Antibody Fv variants against a Brochothrix transcriptional antiterminator

The surface covered by the antibody Fv was a largely helical face of a transcriptional antiterminator from Brochothrix, together with adjoining loops. It presented methionines and branched hydrophobic side chains, interspersed with polar and acidic residues. All structures and mutational effects described here were computed, and none was measured.

Target sequence: MILPIDAQMIIDESEDRERTAEVVAHTLALMSVQAIVPTEIQVVVLTNHLNEMVKRARLSEKMMTIDPSMFSDVSSESLALATEVVQMIGNLPEDELYLLSIHFETAKYN

Starting design: VH: QVQLVQSGAEVKKPGASVKVSCKAFGYTFTKYFLHWVRQAPGQGLEWVGWILPGYGITNYAQKFQGRVTMTRDTSISTAYMELSRLRSDDTAVYYCARQRISRGEFDIWGQGTMVTVSS VL: DIQMTQSPSSVSASVGDRVTIACRASESIANDLNWYQQRPGKAPQLLIYAASTLQSGVPSRFSGSGSGTDFTLTINSLQPEDFATYYCQQLVPLFATFGGGTKLEIK

This is the structural model for those sequences.
């Protein structure tokens, strides 16, 4: 799959270029398996979010406390997908899954 | 009744800072994004950023990075936007608006706060 | 960044007229397009979401259509209270962009 130009630029300019590229490719593959087809701008915004998650993992930044009830409207499929991506990146609190899941939930209804 | 009520008008000098408040009524403040949008006189709407009050997590439009700070006090269901190093082109009405986490529309808006930056 | 382009920037019309306002996104946004009405001196109010769904309480003379990059707001049989500025808006996860607005003036 060819990434949008702006998504590729985010990867190319990343301090974690190879890791971000790997995480982005894996995340898009997971979305495809679940028949979630993001628009190009959704891919750009997702790529930026994943790049920031990879950076937080490298720097060991742990900043979030989660109230799961805030995400009661998000489907279990989107939460599960986000959980898998957080686990793939590693060295992140599981709480990272919640904001990431919004990217998948929004794209489901395209 | 669901509503957002904002602080009163401000007049500032260039170089100063302004802090606008937005108090939520009739809904669970921590369960919605709260956005800030501004409108210069005679101009269109310009997105400034959002805060997720339950976490204090923020995201700012690139234009405002380094000059805007969004905070909240969940005990009084109130959000704040502070804009520093004010310029005359920061003169605008500043709105807060809420968004559901899984939806994209801003369904409730505050009444607006006029900020005038004049020398 | 997505650019949202509205046209026309202003339109003059009479009560009873049919008016069409266009919004174009620089990239496909599927149906993630909202319309807001802003009366003079007032905050914007949600009119239409998901390109074509009317917000509760919005009169049926308003309609939205389109998907992808090209969207349209139509007002059938204008009423005096419809003279306002209309904004389109997209929201990808966590980022919003507004169109430049279309001012609808009484002829």
């Amino acid at each position: 799959m060819i990434l949008p130009i702006d998504a590729q630029m985010i990867i190319d300019e990343s301090e974690d270029r190879e890791r971000t590229a790997e995480v982005v490719a894996h995340t898009l593959a997971l979305m495809s398996v679940q028949a979630i087809v993001p628009t190009e701008i959704q891919v750009v915004v997702l790529t930026n979010h994943l790049n920031e998650m990879v950076k937080r993992a490298r720097l060991s930044e742990k900043m979030m406390t989660i109230d799961p009830s805030m995400f009661s409207d998000v489907s279990s499929e989107s939460l599960a997908l986000a959980t898998e991506v957080v686990q793939m990146i590693g060295n992140l609190p599981e709480d990272e899954l919640y904001l990431l899941s919004i990217h998948f939930e929004t794209a489901k209804y395209n | 009744q669901v509503q957002l009520v904002q602080s009163g008008a401000e007049v500032k000098k260039p170089g100063a800072s302004v802090k606008v408040s937005c108090k939520a009524f009739g809904y669970t403040f921590t369960k919605y994004f709260l956005h800030w949008v501004r409108q210069a006189p005679g101009q269109g709407l310009e997105w400034v950023g959002w805060i997720l009050p339950g976490y204090g997590i923020t995201n700012y439009a690139q234009k405002f990075q380094g000059r805007v700070t969004m905070t909240r006090d969940t005990s009084i269901s109130t959000a704040y936007m502070e804009l520093s190093r004010l310029r005359s082109d920061d003169t605008a009405v500043y709105y807060c608006a809420r968004q559901r986490i899984s939806r994209g529309e801003f369904d409730i808006w505050g009444q607006g706060t006029m900020v005038t930056v004049s020398s | 960044d997505i650019q949202m382009t509205q046209s026309p920037s202003s339109v003059s019309a009479s009560v009873g007229d049919r008016v069409t306002i266009a919004c174009r996104a620089s990239e496909s946004i599927a149906n993630d397009l909202n319309w807001y009405q802003q009366r003079p001196g007032k905050a914007p109010q949600l009119l239409i979401y998901a390109a074509s769904t009317l917000q509760s309480g919005v009169p049926s003379r308003f309609s939205g259509s389109g998907s992808g990059t090209d969207f349209t707001l139509t007002i059938n049989s204008l009423q005096p209270e419809d003279f306002a500025t209309y904004y389109c808006q997209q929201l990808v996860p966590l980022f919003a962009t507004f169109g430049g607005g279309t001012k609808l003036e009484i002829k």

Binder residues carry the prefix H: or L: for the heavy or light chain, target residues carry none, and numbering is sequential along each chain. In the starting model, the heavy chain lay against Met70, Leu99, Ile102 and nearby residues, while the light chain covered Ile41, Val45, His103, Thr106 and Asn110. Each mutant was built on and compared with the baseline, meaning the best design up to that point.

The first mutant, L:L94K, replaced a CDR-L3 leucine that grazed His49 and His103. It came out behind the starting design in the prediction. No reliable binding pose emerged, but a charge may have been costly so near the target's hydrophobic residues.

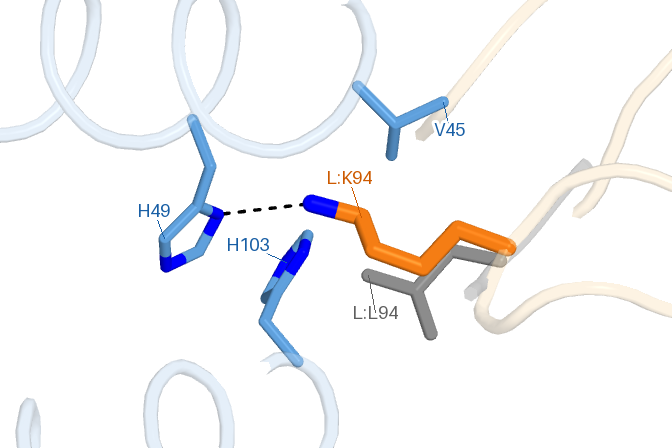
L:L94K with Val45, His49 and His103, showing the old side chain in gray, the new one in orange and target residues in blue. Throughout, dashed lines are the polar contacts of just the one model drawn; some don't hold up in repeat predictions, and the text doesn't count them.

L:L94W put tryptophan in place of the same loosely engaged leucine. This mutation was expected to hurt binding. The placement of the Fv became uncertain, possibly because the indole was too bulky for the space beside the two histidines.

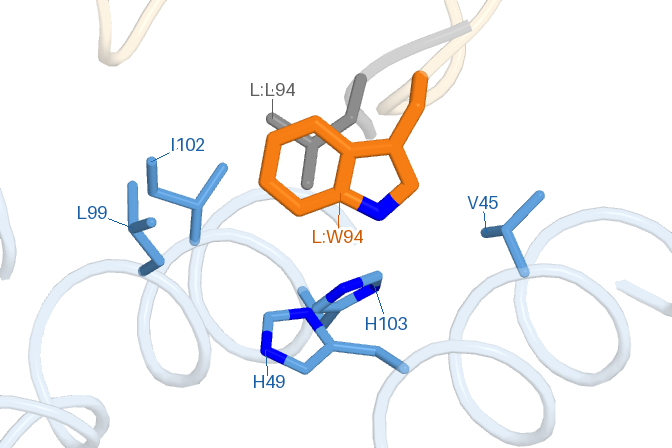
L:L94W with target residues Val45, His49, Leu99, Ile102 and His103.

In CDR-H1, H:T30L altered a threonine that made only glancing contact with Met70. The mutant was expected to be a weaker binder. Its complex could not be modelled with confidence, and so slight an original contact did not explain the loss.

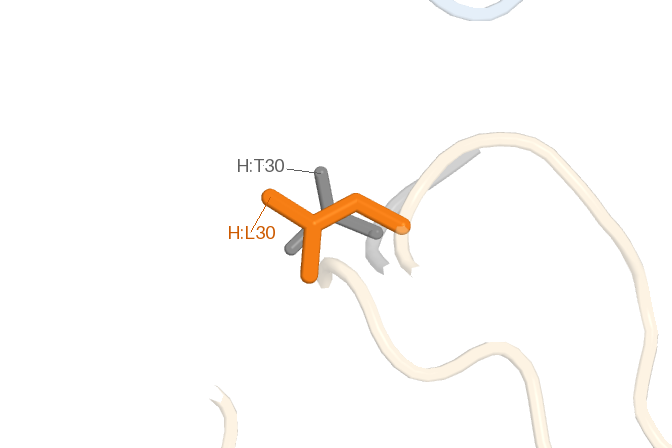
H:T30L, with no target residue close enough to be drawn.

H:G54F added a phenyl side chain at a CDR-H2 glycine on the edge of Met70. The modelled interface deteriorated, leaving no dependable pose. Glycine allows tight turns and takes up little room, so phenylalanine may have strained the loop or crowded the target.

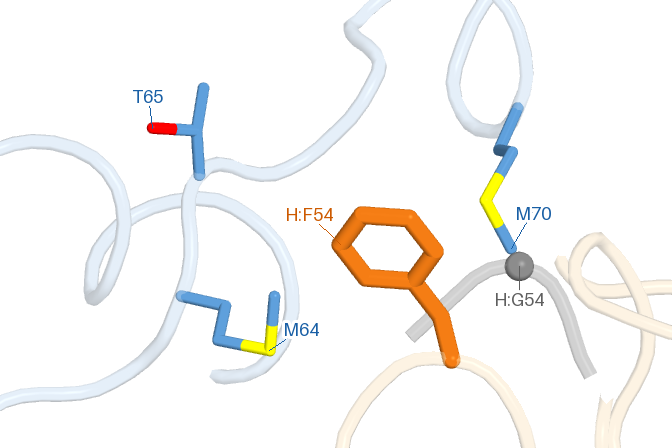
H:G54F beside target residues Met64, Thr65 and Met70.

L:P93Y exchanged the CDR-L3 proline resting on His103 and Thr106 for tyrosine. Predicted binding was essentially unchanged, and proline was retained. The tyrosine lay against Val45, Ile102 and His103 and hydrogen-bonded to the Leu99 backbone. Elsewhere, L:Asn31 gained a hydrogen bond to the Tyr109 backbone, and L:Val92 met Gln42. These additions may have been offset by the loss of the Thr106 contact or of proline's rigidity.

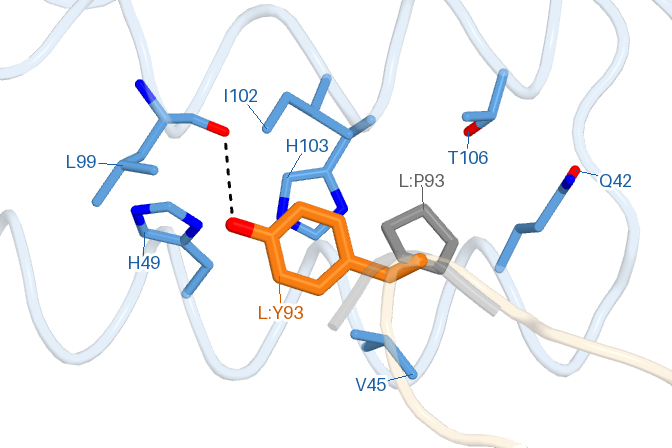
L:P93Y among target residues Gln42, Val45, His49, Leu99, Ile102, His103 and Thr106.

In CDR-H3, H:S102H enlarged a serine that sat against Asp73. The mutation was predicted to diminish binding. No trustworthy contacts could be assigned to the histidine, which may have needed more room than the site offered.

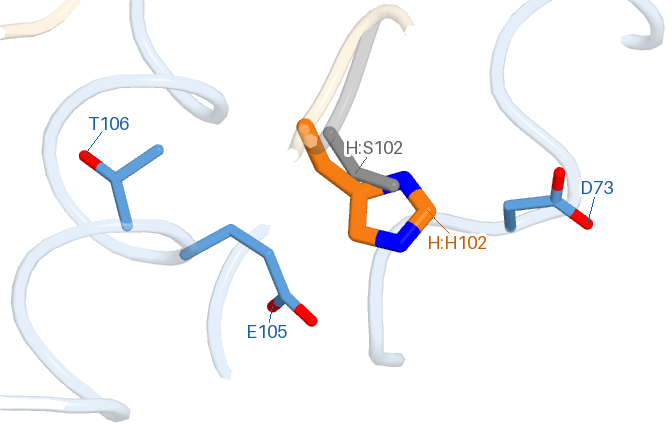
H:S102H near target residues Asp73, Glu105 and Thr106.

L:P93H placed histidine at the proline that contacted His103 and Thr106. In the prediction this mutant fell behind the baseline, and its pose was poorly defined. Because tyrosine had been tolerated, neither bulk nor the loss of proline was a sufficient explanation. The smaller, more polar imidazole perhaps could not supply the same compensating contacts.

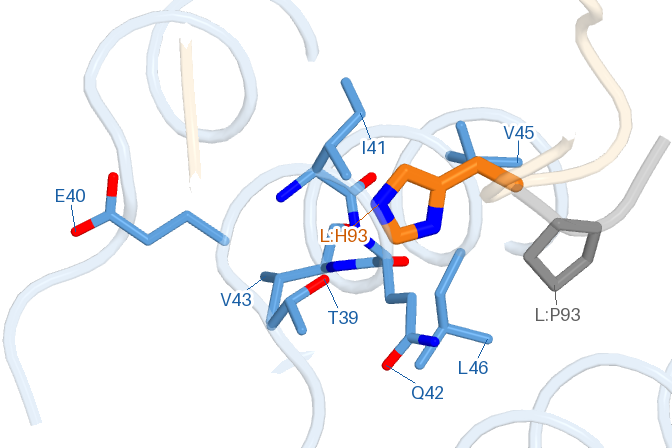
L:P93H laid onto the baseline pose, with target residues Thr39 to Val43, Val45 and Leu46.

H:K31N shortened and neutralized a CDR-H1 lysine that brushed Ser69 and Met70. A weaker binder was expected. The model gave no firm arrangement of the complex, although the result suggested that lysine's reach or charge mattered.

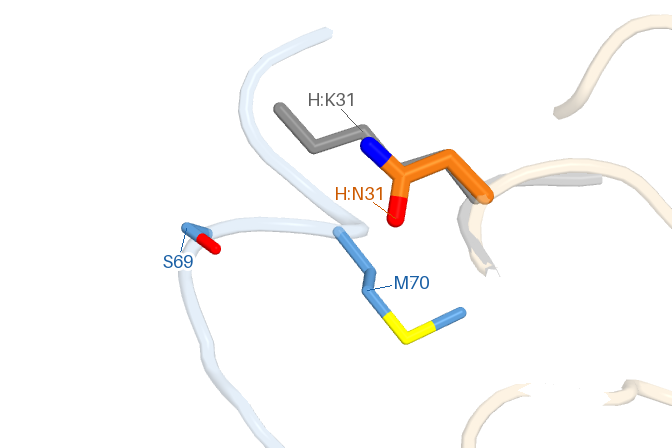
H:K31N next to target residues Ser69 and Met70.

H:L52Q introduced a polar amide where a CDR-H2 leucine pressed against Met70. It was expected to hurt, so the starting design remained the baseline. The glutamine's contacts were uncertain, but an amide was plausibly a poorer partner for the nonpolar methionine.

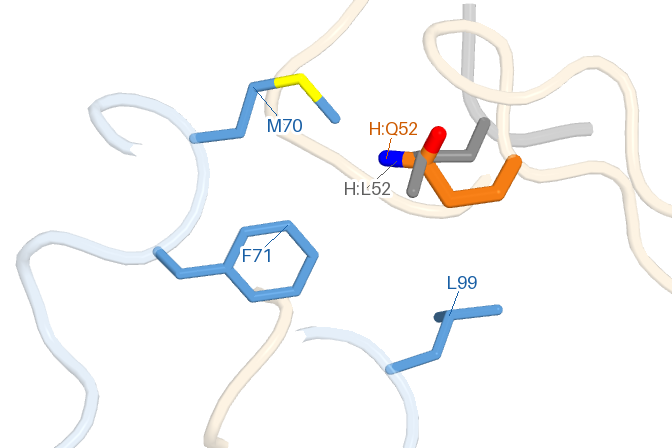
H:L52Q with target residues Met70, Phe71 and Leu99.

In CDR-L1, L:D32H replaced an aspartate that hydrogen-bonded to Gln42. The mutation was predicted to boost binding greatly, and this mutant became the baseline. L:His32 lay against Thr106 and formed hydrogen bonds to the Thr106 backbone and to Asn110. The ring probably secured the end of that helix by combining packing with polar bonds. Removing a negative charge near an acidic target may also have contributed.

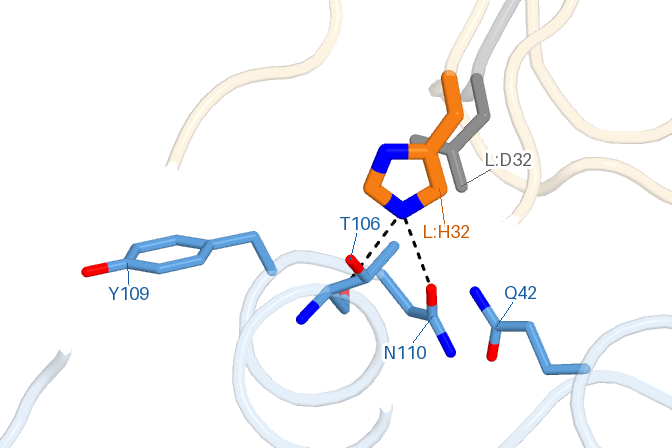
L:D32H with target residues Gln42, Thr106, Tyr109 and Asn110.

On this new baseline, H:K31L substituted leucine for the lysine, which now rested against Ser69. The modelled interface deteriorated sharply, and the Fv could not be placed reliably. Since both a polar and a hydrophobic replacement had fared worse, the long, positively charged side chain appeared to matter, although it formed no salt bridge in the models.

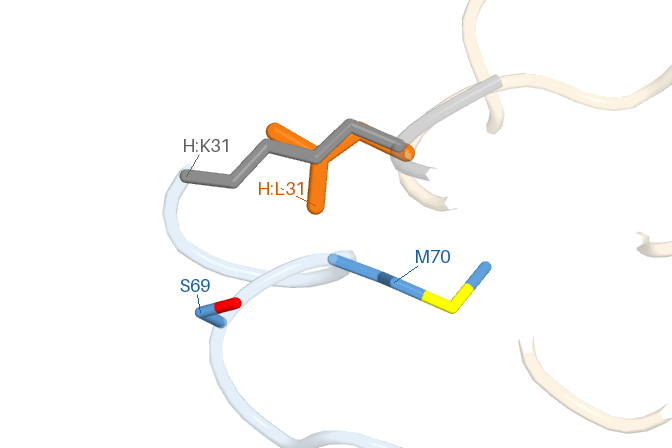
H:K31L laid onto the baseline pose, with target residues Ser69 and Met70.

H:Y55F removed the hydroxyl from a CDR-H2 tyrosine that contacted Thr65, Ile66 and Asp67 and hydrogen-bonded to the Asp67 backbone. The mutant came out about level in the prediction and was not carried forward. The phenylalanine settled against Ile66, Met70 and Phe71, suggesting that the hydrogen bond was dispensable or that the new packing compensated for it.

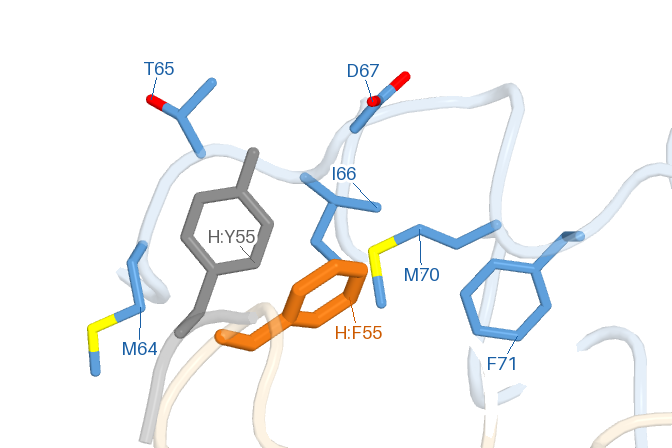
H:Y55F with target residues Met64 to Asp67, Met70 and Phe71.

H:L52Q was then tested in the presence of L:His32, where the leucine still lay on Met70. The mutant was again expected to be a weaker binder. Glutamine kept only marginal contact with Met70, and a new contact between H:Lys31 and that methionine apparently did not make up the difference. Both tests pointed to a need for hydrophobic packing here.

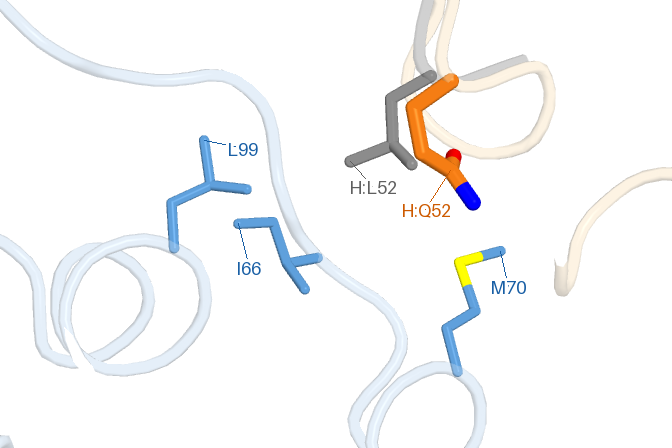
H:L52Q with target residues Ile66, Met70 and Leu99.

H:T30M put methionine at the threonine on the fringe of Met70. It made no appreciable difference to predicted binding, and threonine stayed. The new side chain likewise only skimmed Met70. The contacts did not explain why methionine was tolerated when leucine was not, and the two had been tested on different baselines.

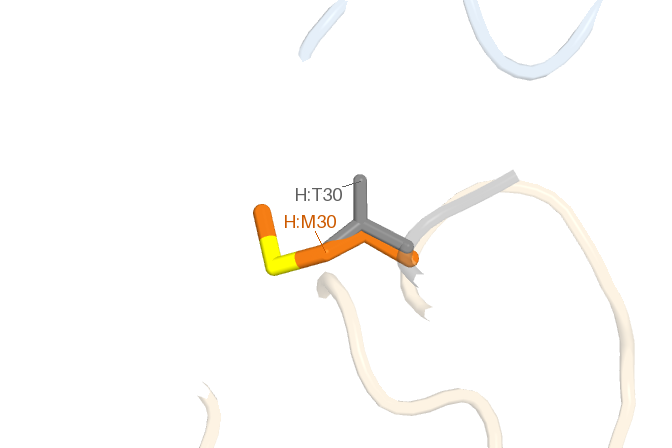
H:T30M, with no target residue near enough to be shown.

H:Y55S removed the whole ring of the tyrosine that lay along Thr65, Ile66 and Asp67 and bonded to the Asp67 backbone. This mutant came out far ahead in the prediction and became the baseline. Serine made only faint contact with Met64, Thr65 and Ile66, so its own interactions did not account for the gain. As tyrosine and phenylalanine had performed alike, an aromatic ring here may have hindered the seating of CDR-H2 against the target loop.

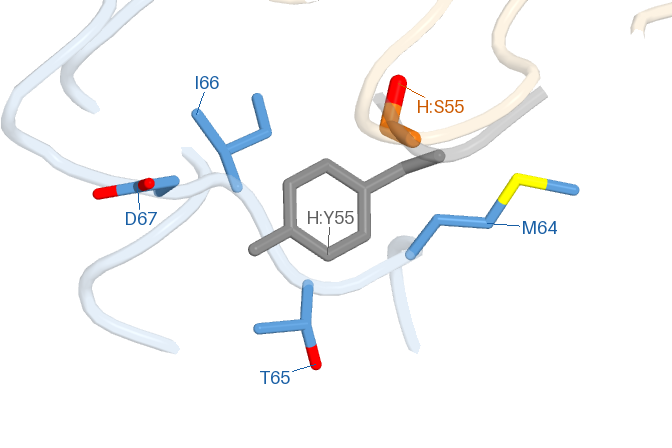
H:Y55S beside target residues Met64, Thr65, Ile66 and Asp67.

With L:His32 and H:Ser55 in place, L:L94F changed the CDR-L3 leucine, which now lightly touched Leu99 and Ile102. The modelled interface improved, and the mutation was kept. Phenylalanine packed against Leu99, Ile102 and His103, while L:Val92 gained contact with Val45. A phenyl ring probably filled space that leucine had left open, without lysine's charge or tryptophan's bulk, although those two had been tested only on the starting design.

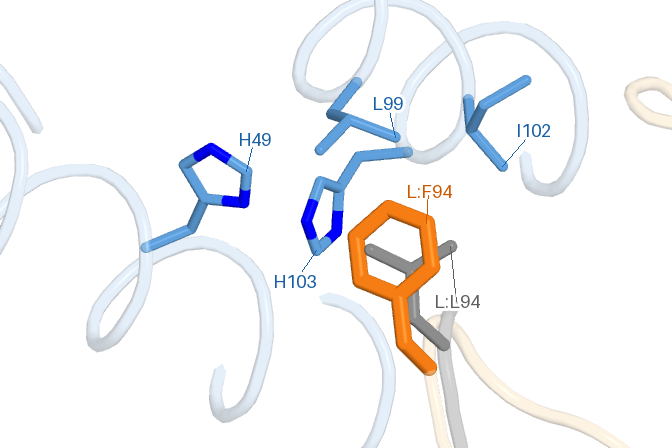
L:L94F among target residues His49, Leu99, Ile102 and His103.

The highest-ranked design combined L:D32H, H:Y55S and L:L94F. Its interface was modelled with confidence, and it was expected to be a much stronger binder than the starting design.

Final design: VH: QVQLVQSGAEVKKPGASVKVSCKAFGYTFTKYFLHWVRQAPGQGLEWVGWILPGSGITNYAQKFQGRVTMTRDTSISTAYMELSRLRSDDTAVYYCARQRISRGEFDIWGQGTMVTVSS VL: DIQMTQSPSSVSASVGDRVTIACRASESIANHLNWYQQRPGKAPQLLIYAASTLQSGVPSRFSGSGSGTDFTLTINSLQPEDFATYYCQQLVPFFATFGGGTKLEIK

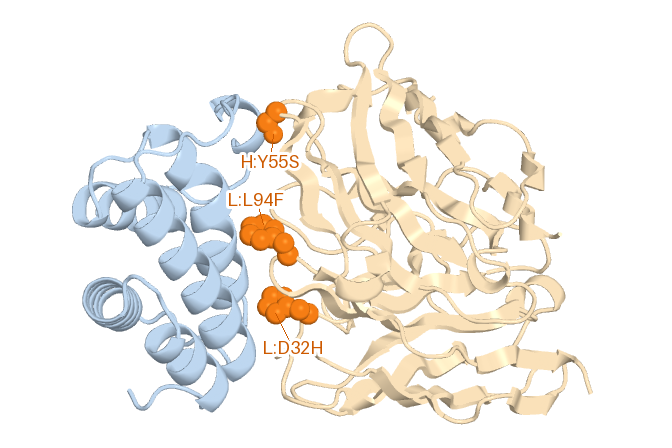
The whole final complex, with the target in pale blue, the binder in pale orange and side chains that differ from the start as orange spheres.

Overall, the predictions favored hydrophobic coverage of three areas of the target. H:Leu52 and H:Ile101 covered Met70, with H:Ile101 also reaching Phe71 and H:Ile57 lying on nearby Met63, Met64 and Ile66. H:Phe33, L:Pro93 and L:Phe94 covered the helix from Leu99 to Thr106, where phenylalanine was the best residue tried at L:94. L:Ile2 and L:Val92, joined by L:Glu27, covered the area around Ile41. Alongside this packing, the models preferred a histidine at L:32 that could hydrogen-bond to Thr106 and Asn110, lysine at H:31, and a small serine over an aromatic ring at H:55.

The predictions disfavored a polar amide at H:52, asparagine or leucine at H:31, leucine at H:30, histidine at L:93, lysine or tryptophan at L:94, and the rings tried in place of H:Gly54 and H:Ser102. Additional contacts alone were a poor guide: tyrosine at L:93 added several without benefit, whereas serine at H:55 gave up contacts and was expected to help greatly.